# Reading mutations in a minibinder against an Aerococcus peptidase C39-like protein

Trp73 was the most distinctive residue of this site on the target, a peptidase C39-like domain-containing protein from Aerococcus. Its indole ring projected from a helix and touched all three helices of the 72-residue starting binder. No experiments stand behind what follows: both the structures and the binding outcomes are predictions.

Target sequence: MTDWKGLDPKAFNRYRSWKNSSSPGICGSYCCSVLVHYHTLKDTGVDLDKDTLVAGFKEIVDDKRPYRGSFIWDIALALSMFCEKMPYQVKAGLLTEINLPDLIDQGFGPFIVGLQKPLKSSYGNHWIVVYAYRYNQAGQLFYLAYDNQGRSQVEVPASQSLTYCYLAAEEEVTADVYISDAEK

Starting binder: SMAKRVRRDVFKMFKEQLLELKEGKKGASNAKEIEATIELAFDKMDKALEEETFESFEDVEEVLIEIVKLLQ

Each variant in this ranked series was made from the running best, initially the starting binder, and compared with it. All mutations were in the binder.

## Step 1: Leu49Val and Ile65Gly

Leu49, in helix 2, lay against the target's Phe71 and Trp73, while Ile65, in helix 3, met its Gln116, Pro118, Leu119 and Leu162. After Leu49Val and Ile65Gly, predicted affinity was far lower.

Val49 kept only target Trp73, Gly65 made no lasting contact, and the binder shifted. Glycine removes the side chain and destabilizes helices, so it plausibly contributed, though neither mutation was tried alone.

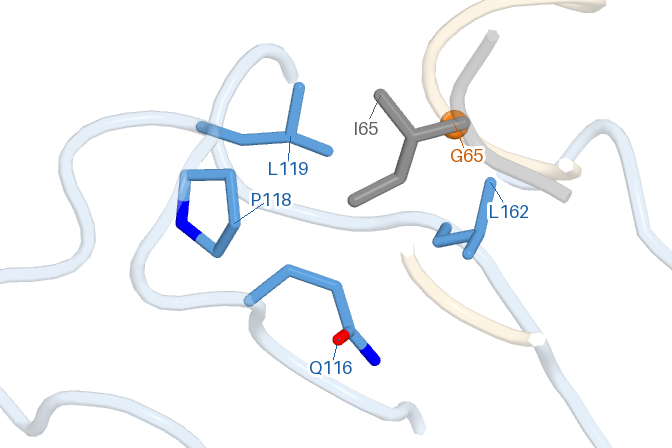
Ile65Gly with target Gln116, Pro118, Leu119 and Leu162, with the old residue gray, the new one orange and the target's residues blue. The close-ups each come from a single predicted structure, whose polar contacts are dashed; the discussion ignores those that don't recur across predictions.

## Step 2: Phe57Asp and Leu64Ile

Both sites were in helix 3, where Phe57 touched the target's Ser70, Phe71 and Asn125, and Leu64 its Leu162. Set against the running best, Phe57Asp with Leu64Ile was predicted to be worse.

Asp57 retained only target Phe71, while Ile64 added target Leu94. A carboxylate beside an aromatic ring may have cost more than the added packing returned.

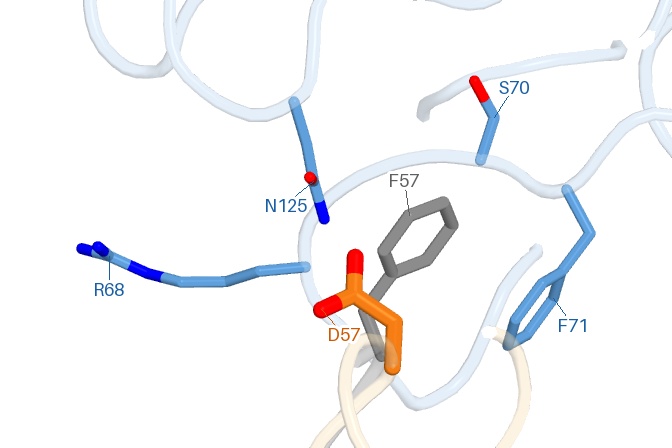
Phe57Asp beside target Arg68, Ser70, Phe71 and Asn125.

## Step 3: Val10Arg and Glu58Asp

Val10, in helix 1, rested on target Trp73, and Glu58, in helix 3, hydrogen-bonded to target Asn125. Carrying Val10Arg and Glu58Asp, the binder was predicted to be far weaker than the running best.

It could not be placed reliably, so there were no new contacts to read. A long, charged arginine in a snug hydrophobic spot seemed the likelier cause.

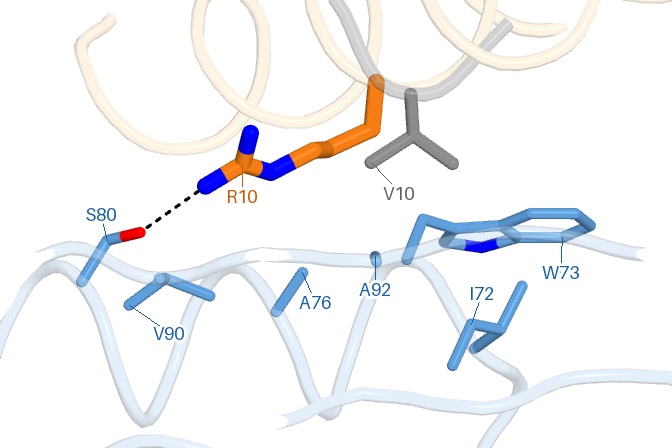
Val10Arg with target Ile72, Trp73, Ala76 and Ala92.

## Step 4: Phe14Leu and Glu61Arg

Phe14, in helix 1, covered the target's Ile72, Gly93 and Leu94. Glu61, in helix 3, touched target Phe71 and hydrogen-bonded to target Gln116. Once the binder took on Phe14Leu and Glu61Arg, its modelled engagement was severely impaired.

Leu14 no longer reached target Ile72. Arg61 kept the hydrogen bond but traded target Phe71 for Asn125, and binder Leu49 and Phe54 also left that ring. Looser packing around it may have contributed.

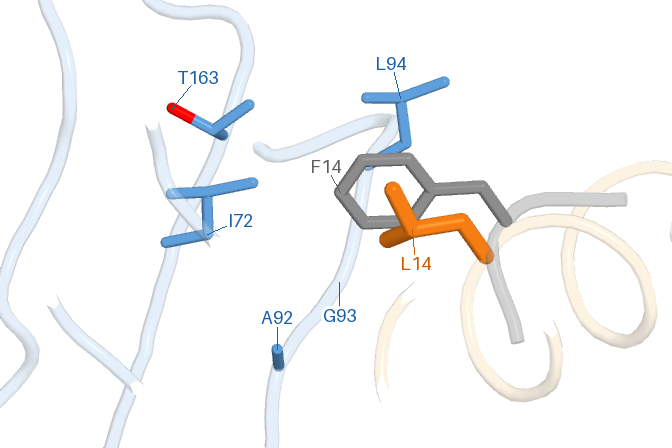
Phe14Leu near target Ile72, Gly93 and Leu94.

## Step 5: Gln17Arg and Glu20Arg

In helix 1, Gln17 hydrogen-bonded to the target's Leu94 backbone and Tyr164, whereas Glu20 had no regular partner. When introduced together, Gln17Arg and Glu20Arg impaired predicted binding.

Arg17 kept both bonds and added one to the target's Ala175 backbone, plus a salt bridge to its Asp176. Those gains did not explain the result, although contacts changed elsewhere along helix 1, perhaps to accommodate the longer side chain.

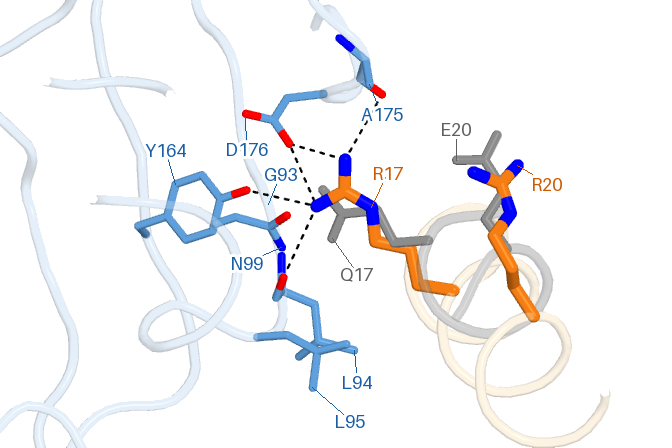
Gln17Arg and Glu20Arg with target Leu94, Tyr164, Ala175 and Asp176.

## Step 6: Phe14Val and Glu52Trp

Phe14 sat against the target's Ile72, Gly93 and Leu94, and Glu52, in a binder loop, touched target Pro66. The thing to know about Phe14Val with Glu52Trp is that the pair greatly weakened the predicted interaction.

Val14 lost target Ile72, while Trp52 added target Tyr67. Short, beta-branched valine may have filled the space poorly and suited the helix less, but the tryptophan could not be excluded as a cause.

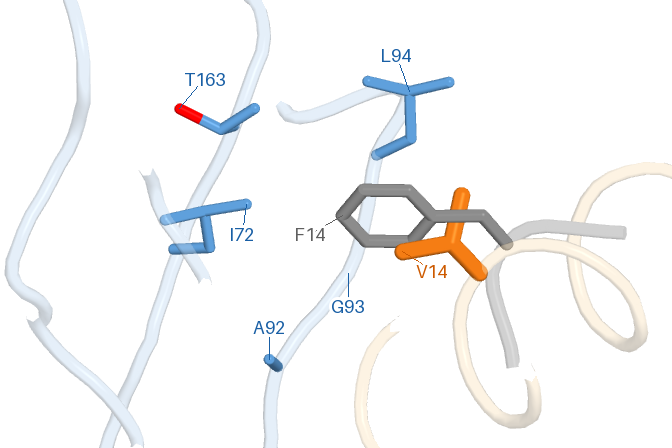
Phe14Val near target Ile72, Gly93 and Leu94.

## Step 7: Val6Glu and Glu50Lys

Val6, in helix 1, nestled against the target's Ala76 and Leu77. Glu50, in helix 2, made no persistent contact. After Val6Glu and Glu50Lys, computed affinity was much lower.

No trustworthy arrangement of the complex emerged. Glutamate probably suited the nonpolar face of the target's helix badly, since burying a charge means stripping away its water.

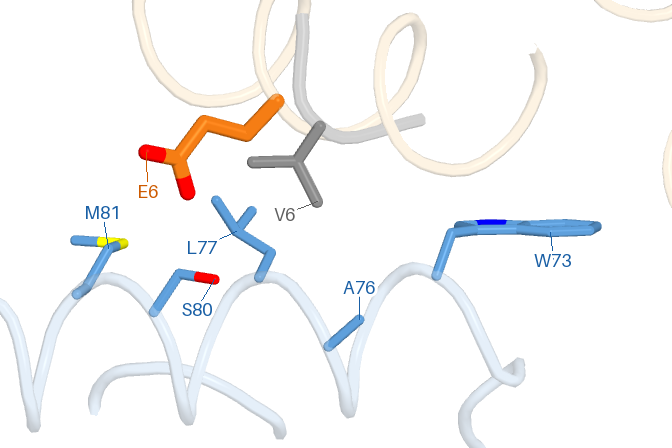
Val6Glu with target Trp73, Ala76 and Leu77.

## Step 8: Gln17Trp and Phe57Ile

Gln17 bridged the target's Leu94 backbone and Tyr164, while Phe57 met its Ser70, Phe71 and Asn125. Compared with the running best, Gln17Trp plus Phe57Ile came out far worse in the prediction.

The binder moved, leaving Trp17 grazing target Ala92 and Ile57 without a stable partner. Binder Leu49 also lost the target's Phe71 and Trp73. Replacing a hydrogen-bonding amide with a bulky ring could have driven the displacement.

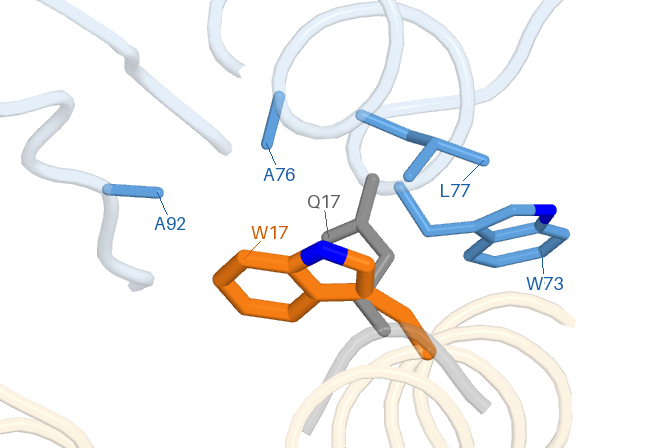
Gln17Trp with target Trp73, Ala76, Leu77 and Ala92, the old binder laid onto the new pose.

## Step 9: Gln17Tyr and Leu21Ser

One helical turn beyond Gln17 and its hydrogen bonds, Leu21 leaned on the target's Leu95 and Ile98. Carrying Gln17Tyr and Leu21Ser, the binder was expected to be much weaker than the running best.

Its placement was too uncertain to interpret. Tyrosine probably could not reproduce the amide's geometry, and serine offered little to a hydrophobic patch.

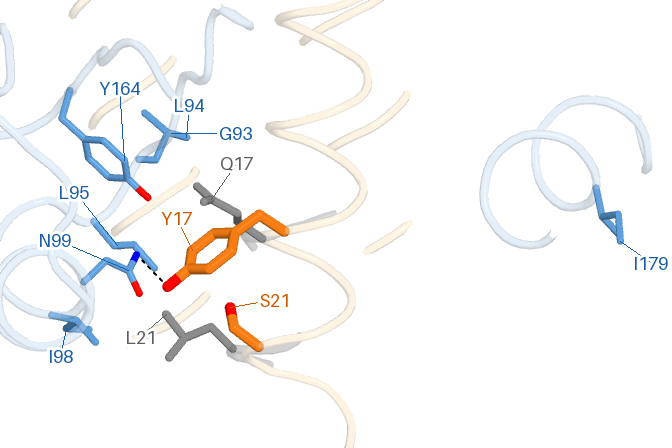
Gln17Tyr and Leu21Ser with target Leu94, Leu95, Ile98 and Tyr164.

## Step 10: Met13Val and Phe14Met

In helix 1, Met13 touched the target's Ala92, Gly93 and Val177, and Phe14 its Ile72, Gly93 and Leu94. Once the binder took on Met13Val and Phe14Met, its predicted engagement was enhanced. Both were carried forward in the new running best.

Val13 only brushed the target's Ala92 and Gly93, and Met14 held its Gly93 and Leu94. Binder Val10 gained target Ala92 and binder Leu18 gained target Leu95, although helix 3 lost some packing.

Flexible methionine beside a smaller neighbour may have let helix 1 settle against the target's strand. Met14 lost target Ile72 just as leucine and valine had, so that loss alone could not explain the earlier results.

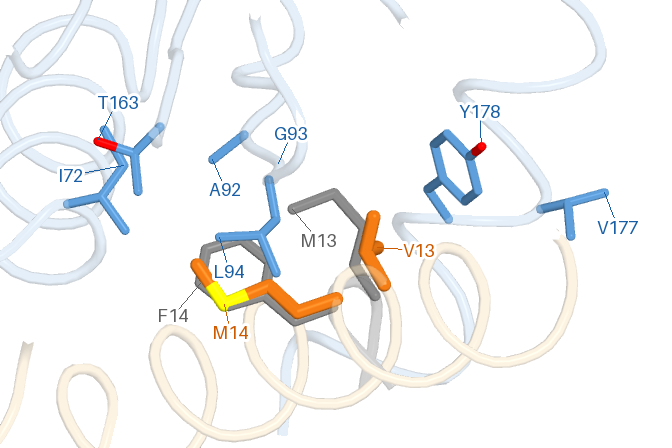
Phe14Met and Met13Val with target Ile72, Ala92, Gly93, Leu94 and Val177.

## Step 11: Phe57Tyr and Glu58Asp

Phe57 lay against the target's Ser70, Phe71 and Asn125, and Glu58 hydrogen-bonded to that asparagine. When introduced, Phe57Tyr and Glu58Asp had little effect on predicted binding and were not kept.

Tyr57 touched the target's Gly69, Ser70 and Phe71. Asp58 preserved the hydrogen bond, though binder Glu61 lost its bond to target Gln116. The apparent tolerance of Asp58 pointed further toward Arg10 as the problem in step 3.

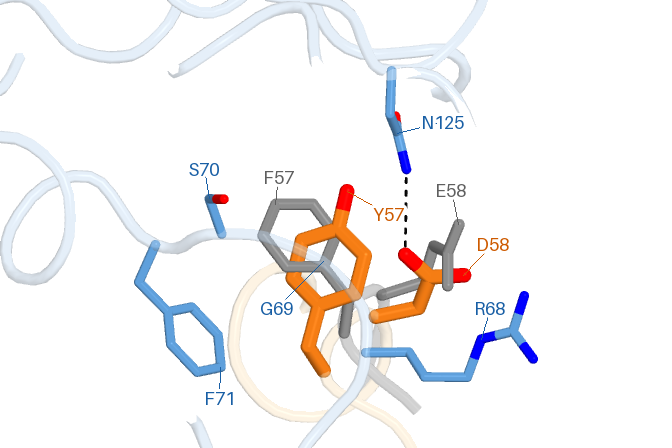
Phe57Tyr and Glu58Asp beside target Gly69, Ser70, Phe71 and Asn125.

## Step 12: Ala3Leu and Gln17Asp

Ala3, early in helix 1, touched target Leu77, and Gln17 still bonded to the target's Leu94 backbone and Tyr164. The point about Ala3Leu with Gln17Asp is that they sharply weakened the modelled interaction.

Leu3 kept the same partner, but Asp17 lost both hydrogen bonds and merely skimmed the surface. Aspartate is shorter than glutamine and lacks its donor group, which probably accounted for much of the drop.

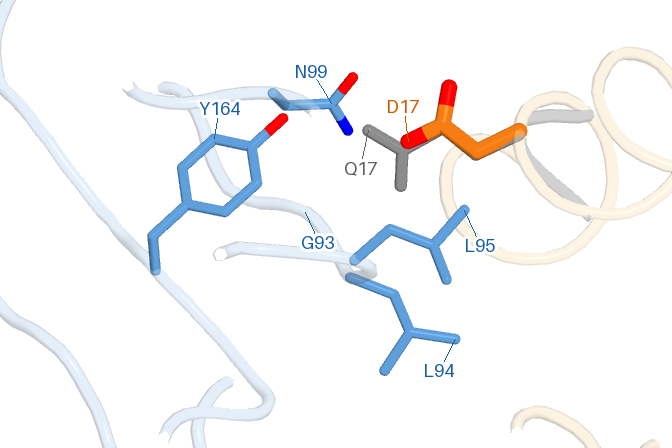
Gln17Asp with target Leu94, Leu95, Asn99 and Tyr164.

## Step 13: Val10Ile and Val60Phe

Val10 contacted the target's Trp73 and Ala92, and Val60, in helix 3, its Phe71 and Trp73. After Val10Ile and Val60Phe, predicted affinity was about the same, and the running best stood.

Ile10 additionally reached the target's Ile72 and Ala76, but Phe60 and binder Leu49 both lost target Phe71. The gains and losses may have cancelled.

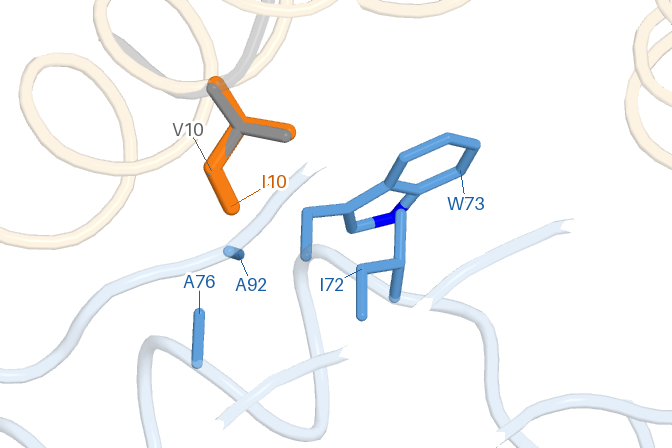
Val10Ile among target Ile72, Trp73, Ala76 and Ala92.

## Step 14: Lys15Arg and Glu20Lys

Neither Lys15 nor Glu20, both in helix 1, consistently touched the target. Against the running best, Lys15Arg with Glu20Lys was computed to be roughly equivalent and was not adopted.

The new side chains also stayed off the interface, presumably why even a charge reversal mattered little.

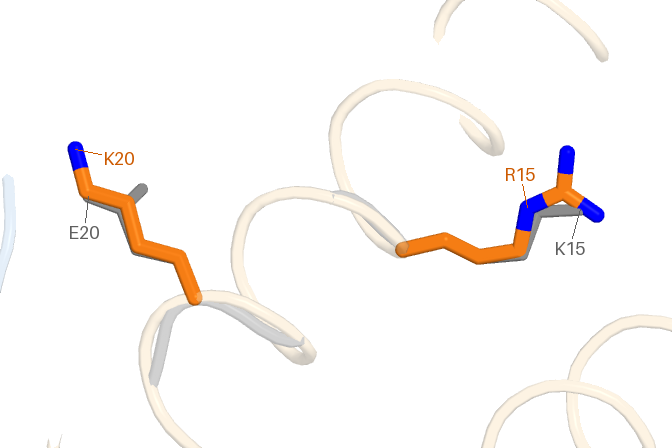
Glu20Lys and Lys15Arg, with no target residue close enough to be drawn.

## Step 15: Val13Tyr and Phe54Leu

Val13 lightly met the target's Ala92 and Gly93, while the binder's loop residue Phe54 rested on target Tyr67 and Phe71. Carrying Val13Tyr and Phe54Leu, the binder was predicted to be weaker than the running best.

Tyr13 made fuller contact with the same partners. Leu54, however, lost target Tyr67 and scarcely reached target Phe71, which binder Leu49 also released. The lost aromatic packing was a plausible cause, though bulk at position 13 may also have hurt.

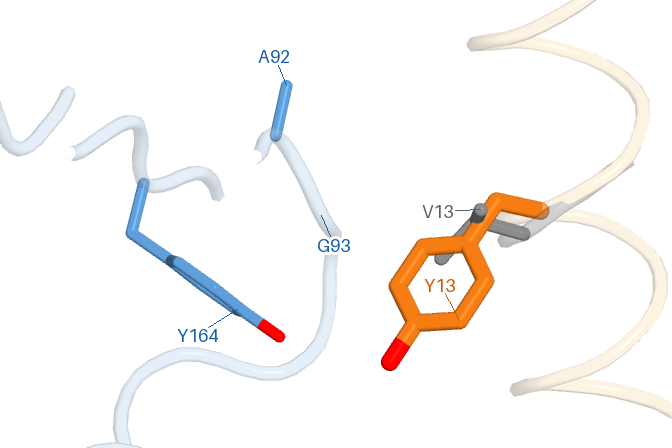
Val13Tyr near target Ala92, Gly93 and Tyr164.

## Step 16: Leu21Phe and Val60Ser

Leu21 covered the target's Leu95 and Ile98, and Val60 its Phe71 and Trp73. Once the binder took on Leu21Phe and Val60Ser, its expected engagement was impaired.

Phe21 kept both partners, whereas Ser60 held neither. A small polar residue probably left the target's aromatic rings poorly covered.

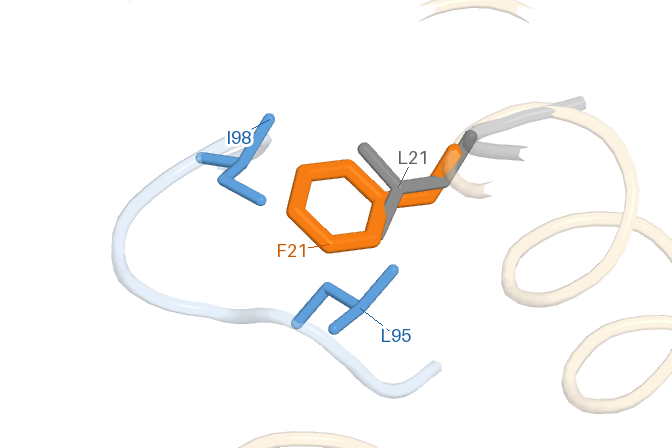
Leu21Phe beside target Leu95 and Ile98.

## Step 17: Phe57Ile and Leu71Ala

Phe57 still touched the target's Ser70, Phe71 and Asn125. The binder's Leu71, at the end of helix 3, had no sustained target contact. When introduced, Phe57Ile and Leu71Ala improved predicted binding, and both were kept.

Ile57 lay along the target's Tyr67, Gly69, Ser70 and Phe71, binder Ile65 regained target Leu119, and Ala71 stayed off the interface. A closer fit to the target's loop was the likely reason, though an indirect effect of Ala71 remained possible. Phe57Ile had also appeared in step 8, on the starting background, which suggested that Trp17 had been the trouble there.

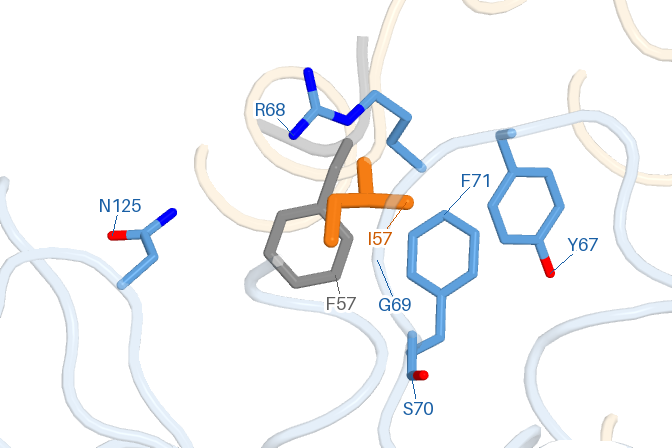
Phe57Ile with target Tyr67, Gly69, Ser70, Phe71 and Asn125.

## The overall best: Met13Val, Phe14Met, Phe57Ile and Leu71Ala

This design was predicted to bind far better than the start, and its interface was modelled with confidence.

Final binder: SMAKRVRRDVFKVMKEQLLELKEGKKGASNAKEIEATIELAFDKMDKALEEETFESIEDVEEVLIEIVKLAQ

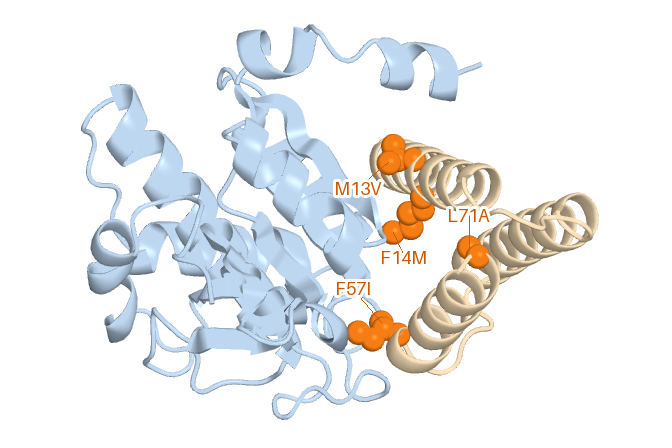
The whole final complex, with the target pale blue, the binder pale orange and side chains that differ from the start as orange spheres.

## What this target wants from a binder

The predictions favored hydrophobic cover for the target's Phe71 and Trp73, supplied by binder Val10, Phe11, Leu49, Phe54, Ile57 and Val60. Binder Met2 and Val6 extended that cover along the target's helix, Leu18, Leu21 and Val68 met the patch around target Leu95, and Leu64 and Ile65 reached target Leu162.

The main polar preference was glutamine at binder position 17, bonded to the target's Leu94 backbone and Tyr164. Every variant replacing it ranked lower, even one with extra polar contacts. Binder Glu61 supplied a further hydrogen bond, to target Gln116. Against the target's strand, the predictions favored a small Val13 paired with a flexible Met14.

Because mutations came in pairs, preferences at single positions remained inferences. With that caveat, the predictions argued against charge at binder positions 6, 10 and 57, against leucine or valine at 14, and against shrinking the hydrophobic side chains at 21, 49, 54, 60 and 65.